# Nanobody mutations against a Streptomyces helix-turn-helix regulator

The target is a helix-turn-helix transcriptional regulator from Streptomyces.

Target sequence: MIRSGGRGALSAPQAYALGHRLREVREEQGLTRGQAADAAALFPTWISQIEGGEIHDLETVRAYARALGARVTGPRVMGARTARVRRP

Starting nanobody, numbered sequentially along the chain: QVQLVESGGGLVQPRGSLRLSCAASGFTDGFDGMSWYRQAPGKEREMVSTIIISSGASNYSDSVKGRFTISRDNAKNTVYLHMNSLKPEDTAVYYCNAKDGDRNPWGQGTQVTVSS

Co-folded model of the target and the binder:
Amino acid sequence: MIRSGGRGALSAPQAYALGHRLREVREEQGLTRGQAADAAALFPTWISQIEGGEIHDLETVRAYARALGARVTGPRVMGARTARVRRP
Amino acid sequence: QVQLVESGGGLVQPRGSLRLSCAASGFTDGFDGMSWYRQAPGKEREMVSTIIISSGASNYSDSVKGRFTISRDNAKNTVYLHMNSLKPEDTAVYYCNAKDGDRNPWGQGTQVTVSS
């Protein structure tokens, strides 16, 4: 398998787990994929692909996570909360 | 202070080419990506292309795919939009944008006009 992305290519299980977690984070914030794409300055198709586990470039996934107020540490999403006052 | 400066616009004939530049300064941490948008008179601003700075991963709108190429020069903190096979419908003000924390500045843009 050829890996892309210079600083970290995600394995298929990692991309799947991160993508599904980020989808949950977006949904907890009450955002559509279009709204999330606007907030991230990323294409909506990229959002769909990330959430479906199709994007293996870690930095692309990190950019999306950061737009949602979360961090990706290795295969994990950390710091993410709902869009309510309980966001640490 | 984050600043983004667009340049390289102008008047060009159909099927011509231009290279737009977006020079970034004042970023304290690396920013994730840089995007080009455009806005034609009477239309909403639309995203044209995005590049992830650290990896080089890039994407394009369907309307420019195959004709435009986004690239980066990280040493100069500059992103380029290479526009080829230009059409009158590409006429617009072109803006670059990058997020730095909660900051999301927009510059004045650079005008691209493709004559008929």

All structures and binding outcomes here are computed predictions, not measurements.

## S35W

Binder Ser35, in CDR1, hydrogen-bonds to the backbone of target Ala41. Binding after S35W is predicted to be far worse than that of the starting design, which remains the incumbent. The mutant has no reliable modelled pose. Tryptophan removes the hydroxyl and is probably too bulky for a site so close to the target's main chain.

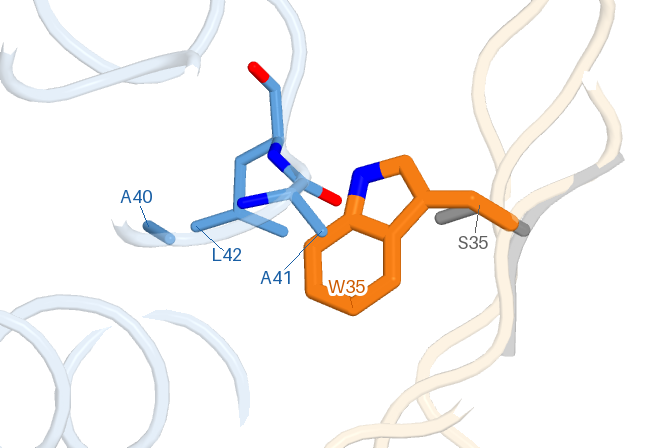
S35W overlaid on the earlier pose near target Ala40, Ala41 and Leu42, with the old side chain gray, the new one orange and target residues blue. These views use one predicted model apiece and draw its polar contacts as dashes; the text follows the consensus of the predictions, so the two can differ.

## N97D

Binder Asn97, in CDR3, only grazes target Ala41. With N97D in place, the binder is predicted to hold the target far more loosely, and the incumbent stays. No dependable pose emerges. The side chain hardly changes shape, so the likely problem is a negative charge placed beside a nonpolar alanine.

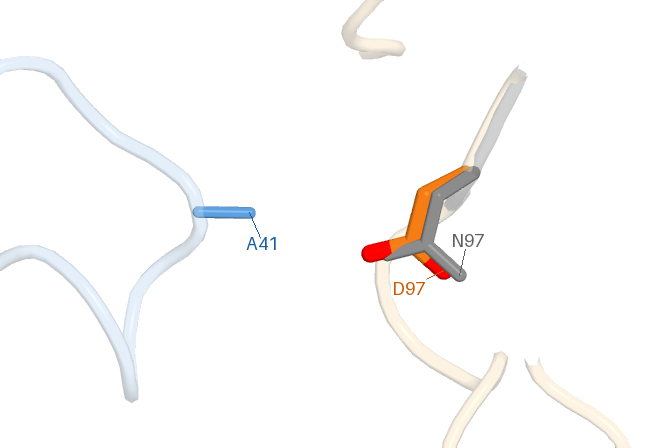
N97D overlaid on the earlier pose, beside target Ala41.

## D32S

Binder Asp32, in CDR1, lies against Ala63 and Arg66 of a target helix and forms a salt bridge with the arginine. Versus the incumbent, D32S is predicted to bind worse and is dropped. Its placement on the target is uncertain, but a short, neutral serine cannot pair charges with Arg66, which may explain the loss.

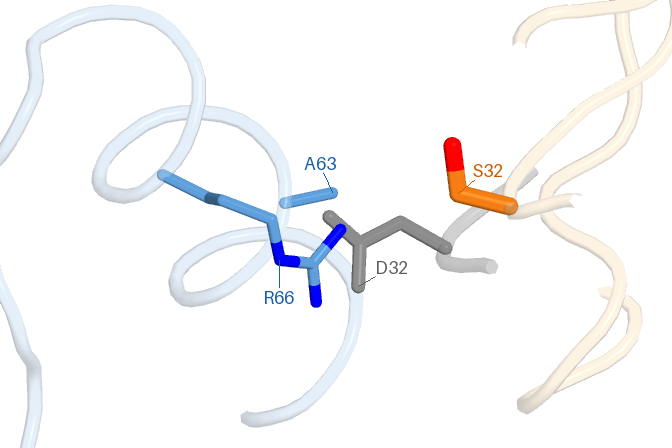
D32S with target Ala63 and Arg66.

## T50I and K99W

Binder Thr50, in CDR2, rests on target Trp46. Binder Lys99, in CDR3, contacts target Ala39 and Ala40 and hydrogen-bonds to the Ala39 backbone. Against the target, the double mutant is predicted to perform far worse than the incumbent and is discarded. It yields no trustworthy pose. Both mutations trade a polar side chain for a bulkier hydrophobic one, and their effects cannot be separated.

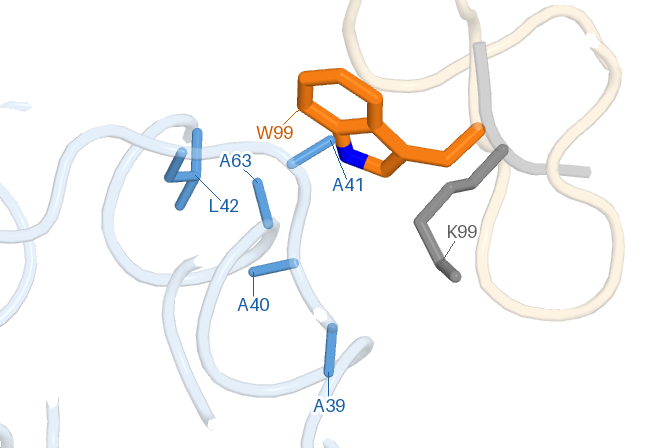
K99W overlaid on the earlier pose, with target Ala39, Ala40, Ala41, Leu42 and Ala63.

## D32Y

Tyrosine replaces binder Asp32, the salt-bridge partner of target Arg66 and a neighbor of target Ala63. The mutant's affinity is estimated to be lower than the incumbent's, so the starting design stands. The pose is again uncertain. In this background, an aromatic ring apparently does not make up for the lost charge pair.

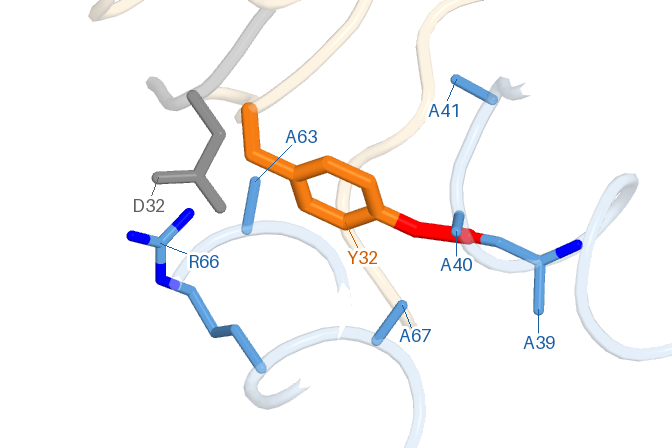
D32Y with target Ala39, Ala40, Ala41, Ala63, Arg66 and Ala67.

## N97F

Phenylalanine replaces binder Asn97 and its glancing contact with target Ala41. The modelled interface after N97F is plausibly far more stable, and this mutant becomes the incumbent. Phe97 packs against Ala41. Covering the alanine's methyl group with a nonpolar ring probably suits this spot, where aspartate's charge did not.

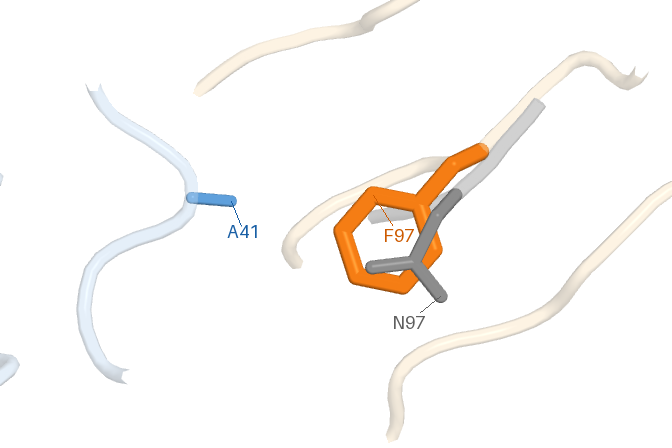
N97F beside target Ala41.

## G33N

Binder Gly33, in CDR1, has no side chain and no persistent contact with the target. Binding after G33N is predicted to be far better than that of the incumbent, and the mutation is carried forward with N97F. Asn33 hydrogen-bonds to the backbone of target Ala40 and Ala41, where a helix gives way to a loop. Helix ends often leave backbone groups unpaired, and the small amide probably satisfies them.

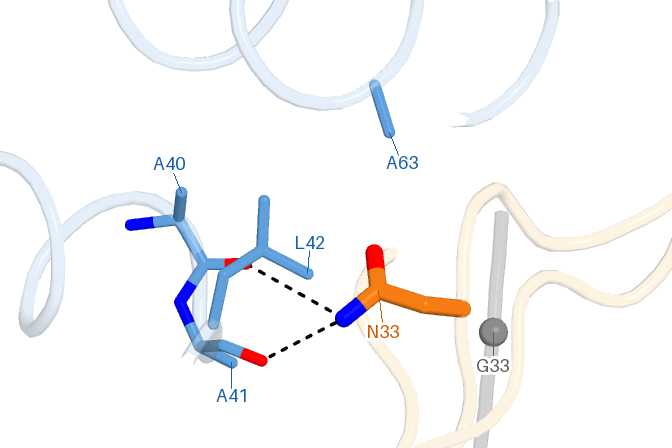
G33N with target Ala40, Ala41, Leu42 and Ala63.

## S54G and S58A

In CDR2, binder Ser54 lies against target Glu59 and hydrogen-bonds to it, while binder Ser58 just brushes target Trp46. With S54G and S58A in place, the binder is expected to hold the target about as before, and the incumbent is kept. Gly54 hardly reaches Glu59, Ala58 still brushes Trp46, and binder Ser35 gains a hydrogen bond to the target's Ala41 backbone. The Ser54 hydroxyl seems dispensable, unless the other changes offset its loss.

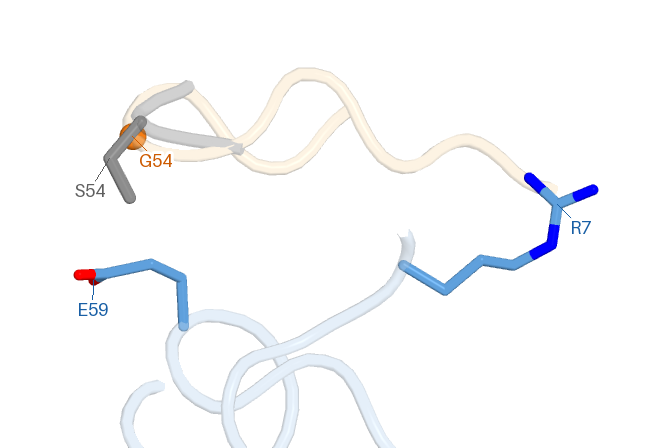
S54G with target Arg7 and Glu59.

## I52F

Binder Ile52, in CDR2, nestles against target Trp46, Glu59 and Thr60. Versus the incumbent, I52F is predicted to bind far worse and is rejected.

Phe52 keeps Trp46 and Thr60, leaves Glu59, and reaches target Leu42 and Ala63. Binder Asn33 loses its bond to the target's Ala40 backbone, and binder Ser55 comes off Glu59. Binder Phe27 and Phe31 now touch target Met1, and the binder's Gly30 backbone bonds to target Arg3. The ring probably shifts the binder, and these new contacts with the target's N-terminus do not compensate.

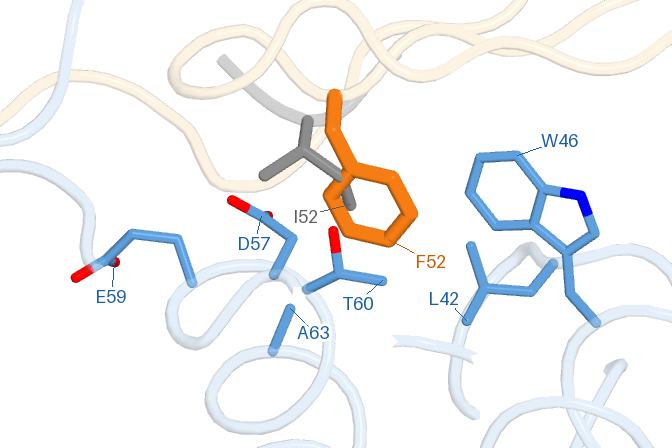
I52F with target Leu42, Trp46, Asp57, Glu59, Thr60 and Ala63.

## I52D and S54A

Binder Ile52 contacts target Trp46, Glu59 and Thr60, and binder Ser54 hydrogen-bonds to Glu59. The I52D/S54A mutant is predicted to perform far worse than the incumbent and is not retained. No credible pose is found. A carboxylate in a hydrophobic site next to Glu59 is the likelier cause, given that glycine was tolerated at position 54, but neither mutation is tested alone.

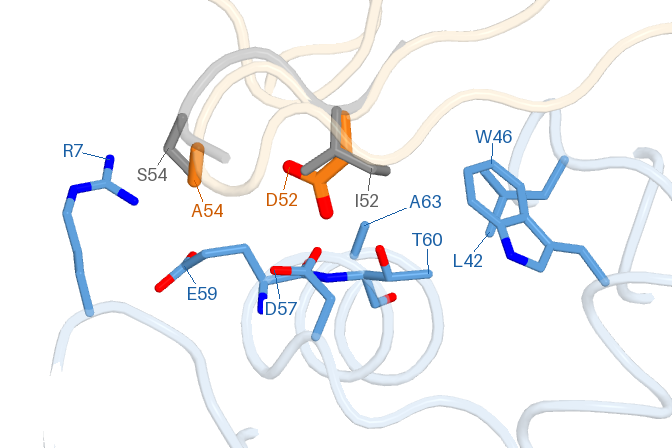
I52D and S54A overlaid on the earlier pose, with target Arg7, Leu42, Trp46, Asp57, Glu59, Thr60 and Ala63.

## S55L

Binder Ser55, in CDR2, hydrogen-bonds to target Asp57 and sits against target Glu59. The S55L mutant's affinity is estimated to be far lower than the incumbent's, so serine stays. The mutant cannot be placed with confidence. Leucine offers no hydrogen bond to Asp57 and probably crowds this acidic patch.

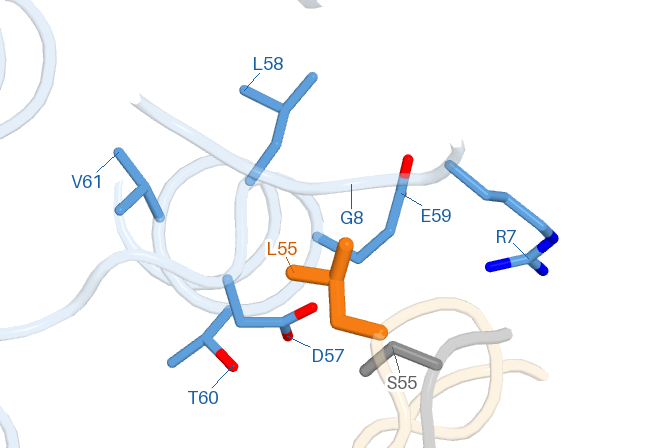
S55L overlaid on the earlier pose, with target Arg7, Gly8 and Asp57 through Val61.

## S58A

Binder Ser58, which skims target Trp46, is now mutated on its own. The modelled interface after S58A is plausibly as stable as before, and the incumbent is unchanged. Ala58 makes the same light contact, so the hydroxyl appears to add little. This also suggests that S54G was roughly neutral in the earlier pair.

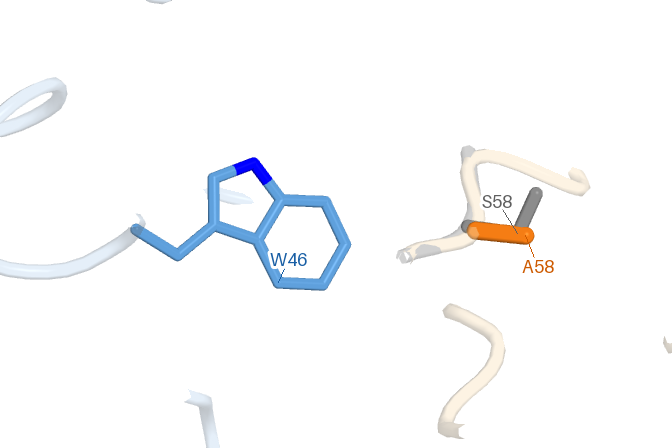
S58A beside target Trp46.

## D32Y with Asn33 and Phe97

D32Y returns on the incumbent carrying G33N and N97F, where binder Asp32 still touches target Ala63 and pairs with target Arg66. Binding after D32Y is predicted to be on par with that of the incumbent, which keeps its place. Tyr32 lies against Arg66, without the salt bridge or the Ala63 contact. The added contacts at binder positions 33 and 97 may make the charge pair less critical than in the starting design.

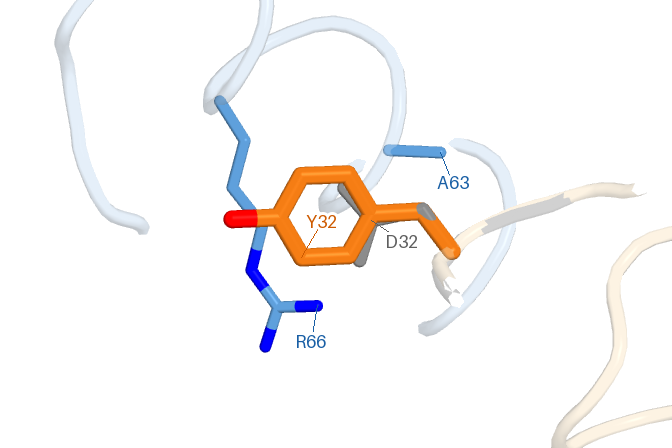
D32Y with target Ala63 and Arg66.

## I52L

Leucine replaces its isomer at binder Ile52, which contacts target Trp46, Glu59 and Thr60. With I52L in place, the binder is predicted to grip the target far more loosely, and isoleucine is retained.

Leu52 keeps Trp46 and Thr60 but leaves Glu59. Binder Ser54 loses its bond to Glu59, and binder Ser55 loses both Glu59 and target Asp57. New hydrogen bonds, from the binder's Gly30 backbone to target Arg3 and from binder Thr50 to the target's Ala41 backbone, do not offset this. Isoleucine's branching close to the main chain probably helps seat CDR2 against the acidic patch.

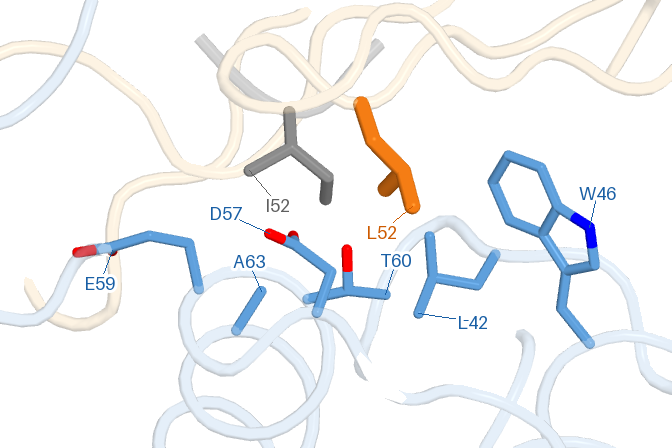
I52L with target Leu42, Trp46, Asp57, Glu59, Thr60 and Ala63.

## S54D and F97N

Binder Ser54 hydrogen-bonds to target Glu59, and binder Phe97 covers target Ala41. F97N restores the starting residue. Versus the incumbent, the S54D/F97N mutant is predicted to bind better and takes over, carrying G33N and S54D relative to the start.

Asp54 lies against Glu59, putting like charges close together, and Asn97 only grazes Ala41. Binder Ser35 gains a bond to the Ala41 backbone, while binder Lys99 loses its bond to the target's Ala39 backbone. These contacts do not explain the improvement, and neither mutation can be credited alone.

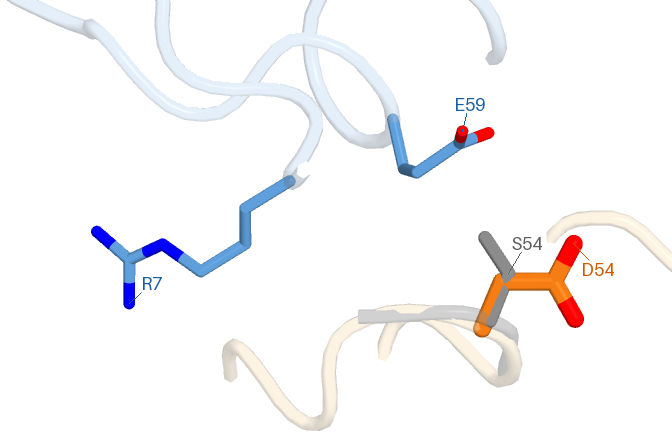
S54D with target Arg7 and Glu59.

## N97R

Arginine replaces the restored binder Asn97, which is only lightly in touch with target Ala41. The N97R mutant is predicted to perform on par with the incumbent and is not adopted. Arg97 packs against Ala41 and hydrogen-bonds to the backbone of target Asp38, and binder Thr50 gains a bond to the Ala41 backbone. The cost of ordering a long, charged side chain may cancel these gains.

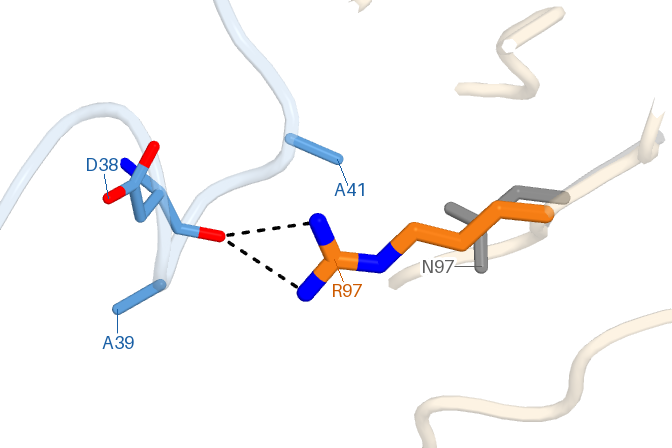
N97R with target Asp38, Ala39 and Ala41.

## T50N and I52P

Binder Thr50 rests on target Phe43 and Trp46, and binder Ile52 on target Trp46, Glu59 and Thr60. The T50N/I52P mutant's affinity is estimated to be far lower than the incumbent's, and it is set aside. No reliable pose results. Asparagine makes a nonpolar contact more polar and proline may distort CDR2, so either could be responsible.

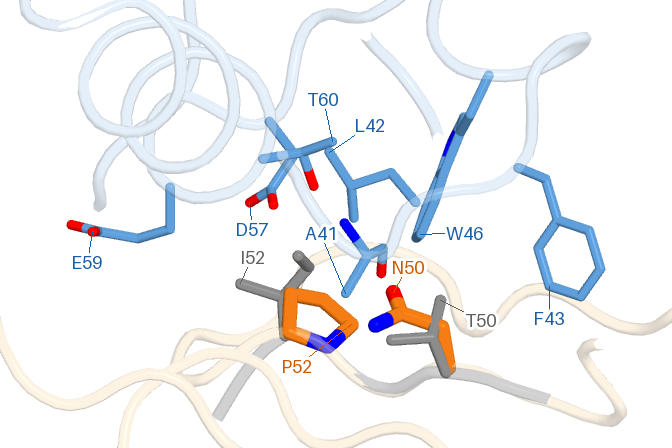
T50N and I52P overlaid on the earlier pose, with target Ala41, Leu42, Phe43, Trp46, Asp57, Glu59 and Thr60.

## D32Y and N33I

Binder Asp32 touches target Ala63 and pairs with target Arg66. Binder Asn33 bonds to the backbone of target Ala40 and Ala41 and contacts target Leu42. The modelled interface after D32Y and N33I is plausibly less stable, and the incumbent holds.

Tyr32 contacts Ala63 and Arg66, and Ile33 contacts Leu42 and Ala63, but their predecessors' polar interactions are gone. Binder Ser35 loses its bond to the Ala41 backbone. Binder Thr50 gains one there while leaving target Phe43, and binder Lys99 regains the target's Ala39 backbone. Losing the Asn33 amide is a likely cause, though D32Y was neutral only in a different background and may contribute.

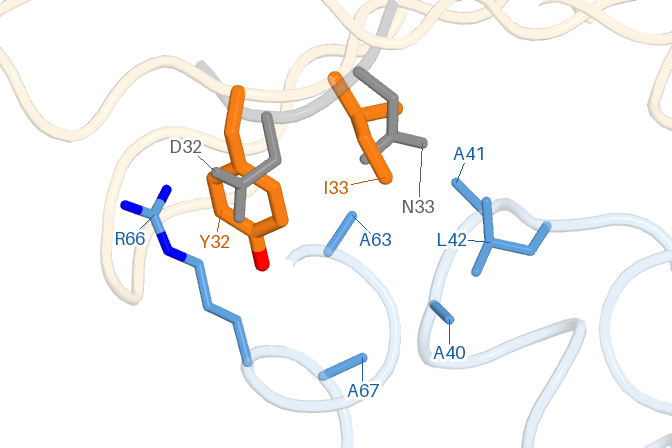
D32Y and N33I with target Ala40, Ala41, Leu42, Ala63, Arg66 and Ala67.

## D32I

Isoleucine replaces binder Asp32, which lies against target Ala63 and forms the salt bridge with target Arg66. Binding after D32I is predicted to be worse than that of the incumbent, so aspartate stays. Ile32 touches the same residues, and binder Thr50 and Lys99 gain bonds to the backbone of target Ala41 and Ala39, respectively. With packing preserved, the missing salt bridge is the likely cost.

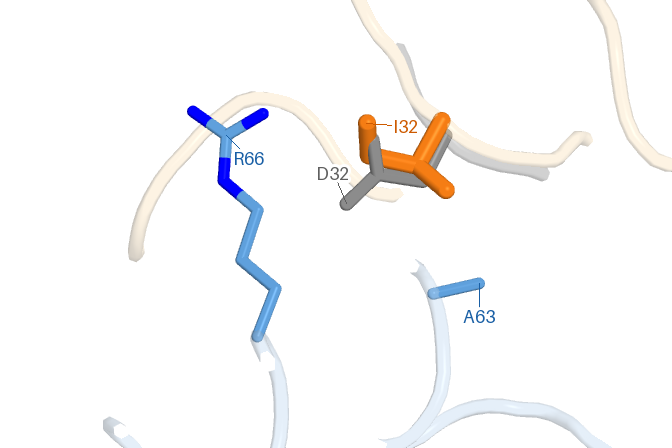
D32I with target Ala63 and Arg66.

## The final design

The best design overall carries G33N and S54D. It has a confidently modelled interface and is predicted to bind far better than the starting nanobody.

Final sequence: QVQLVESGGGLVQPRGSLRLSCAASGFTDGFDNMSWYRQAPGKEREMVSTIIIDSGASNYSDSVKGRFTISRDNAKNTVYLHMNSLKPEDTAVYYCNAKDGDRNPWGQGTQVTVSS

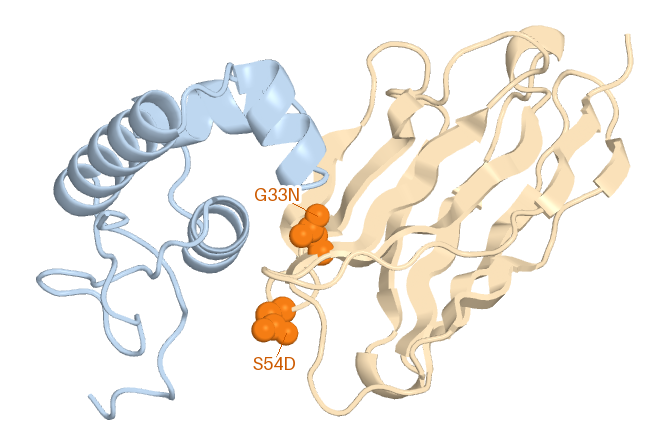
The final complex, with the target pale blue, the binder pale orange and the side chains that differ from the start as orange spheres.

## What the target wants

The predictions favor small polar side chains facing the target backbone at Ala40 and Ala41. Binder Asn33 gives the clearest lasting gain, and Ser35 fares far better than tryptophan. Binder Lys99 also lies against these alanines.

The target's nonpolar surface appears to need a close fit. Binder Met47 covers Ala41, Leu42 and Phe43, while binder Thr50, Ala57, Asn59 and Ser61 cover Phe43, Trp46 or both. Of these, only Thr50 was mutated, and never alone. Binder Ile52, against target Trp46, Glu59 and Thr60, looks especially shape-sensitive, since even leucine is strongly disfavored.

At the charged sites, the predictions favor binder Ser55 as a small hydrogen-bond donor to target Asp57, and binder Asp32 opposite target Arg66. Tyrosine matches Asp32 in only one background. Binder positions 54 and 58 look more permissive, and Asp54's place in the final design does not show that target Glu59 prefers a like charge. Position 97 accepts asparagine, arginine or phenylalanine, with the ring's advantage shown only in the starting background.

The predictions argue against bulky hydrophobic residues at binder positions 35 and 55, aspartate at 97, reshaping Ile52, and trading the polar interactions at 32 and 33 for packing alone.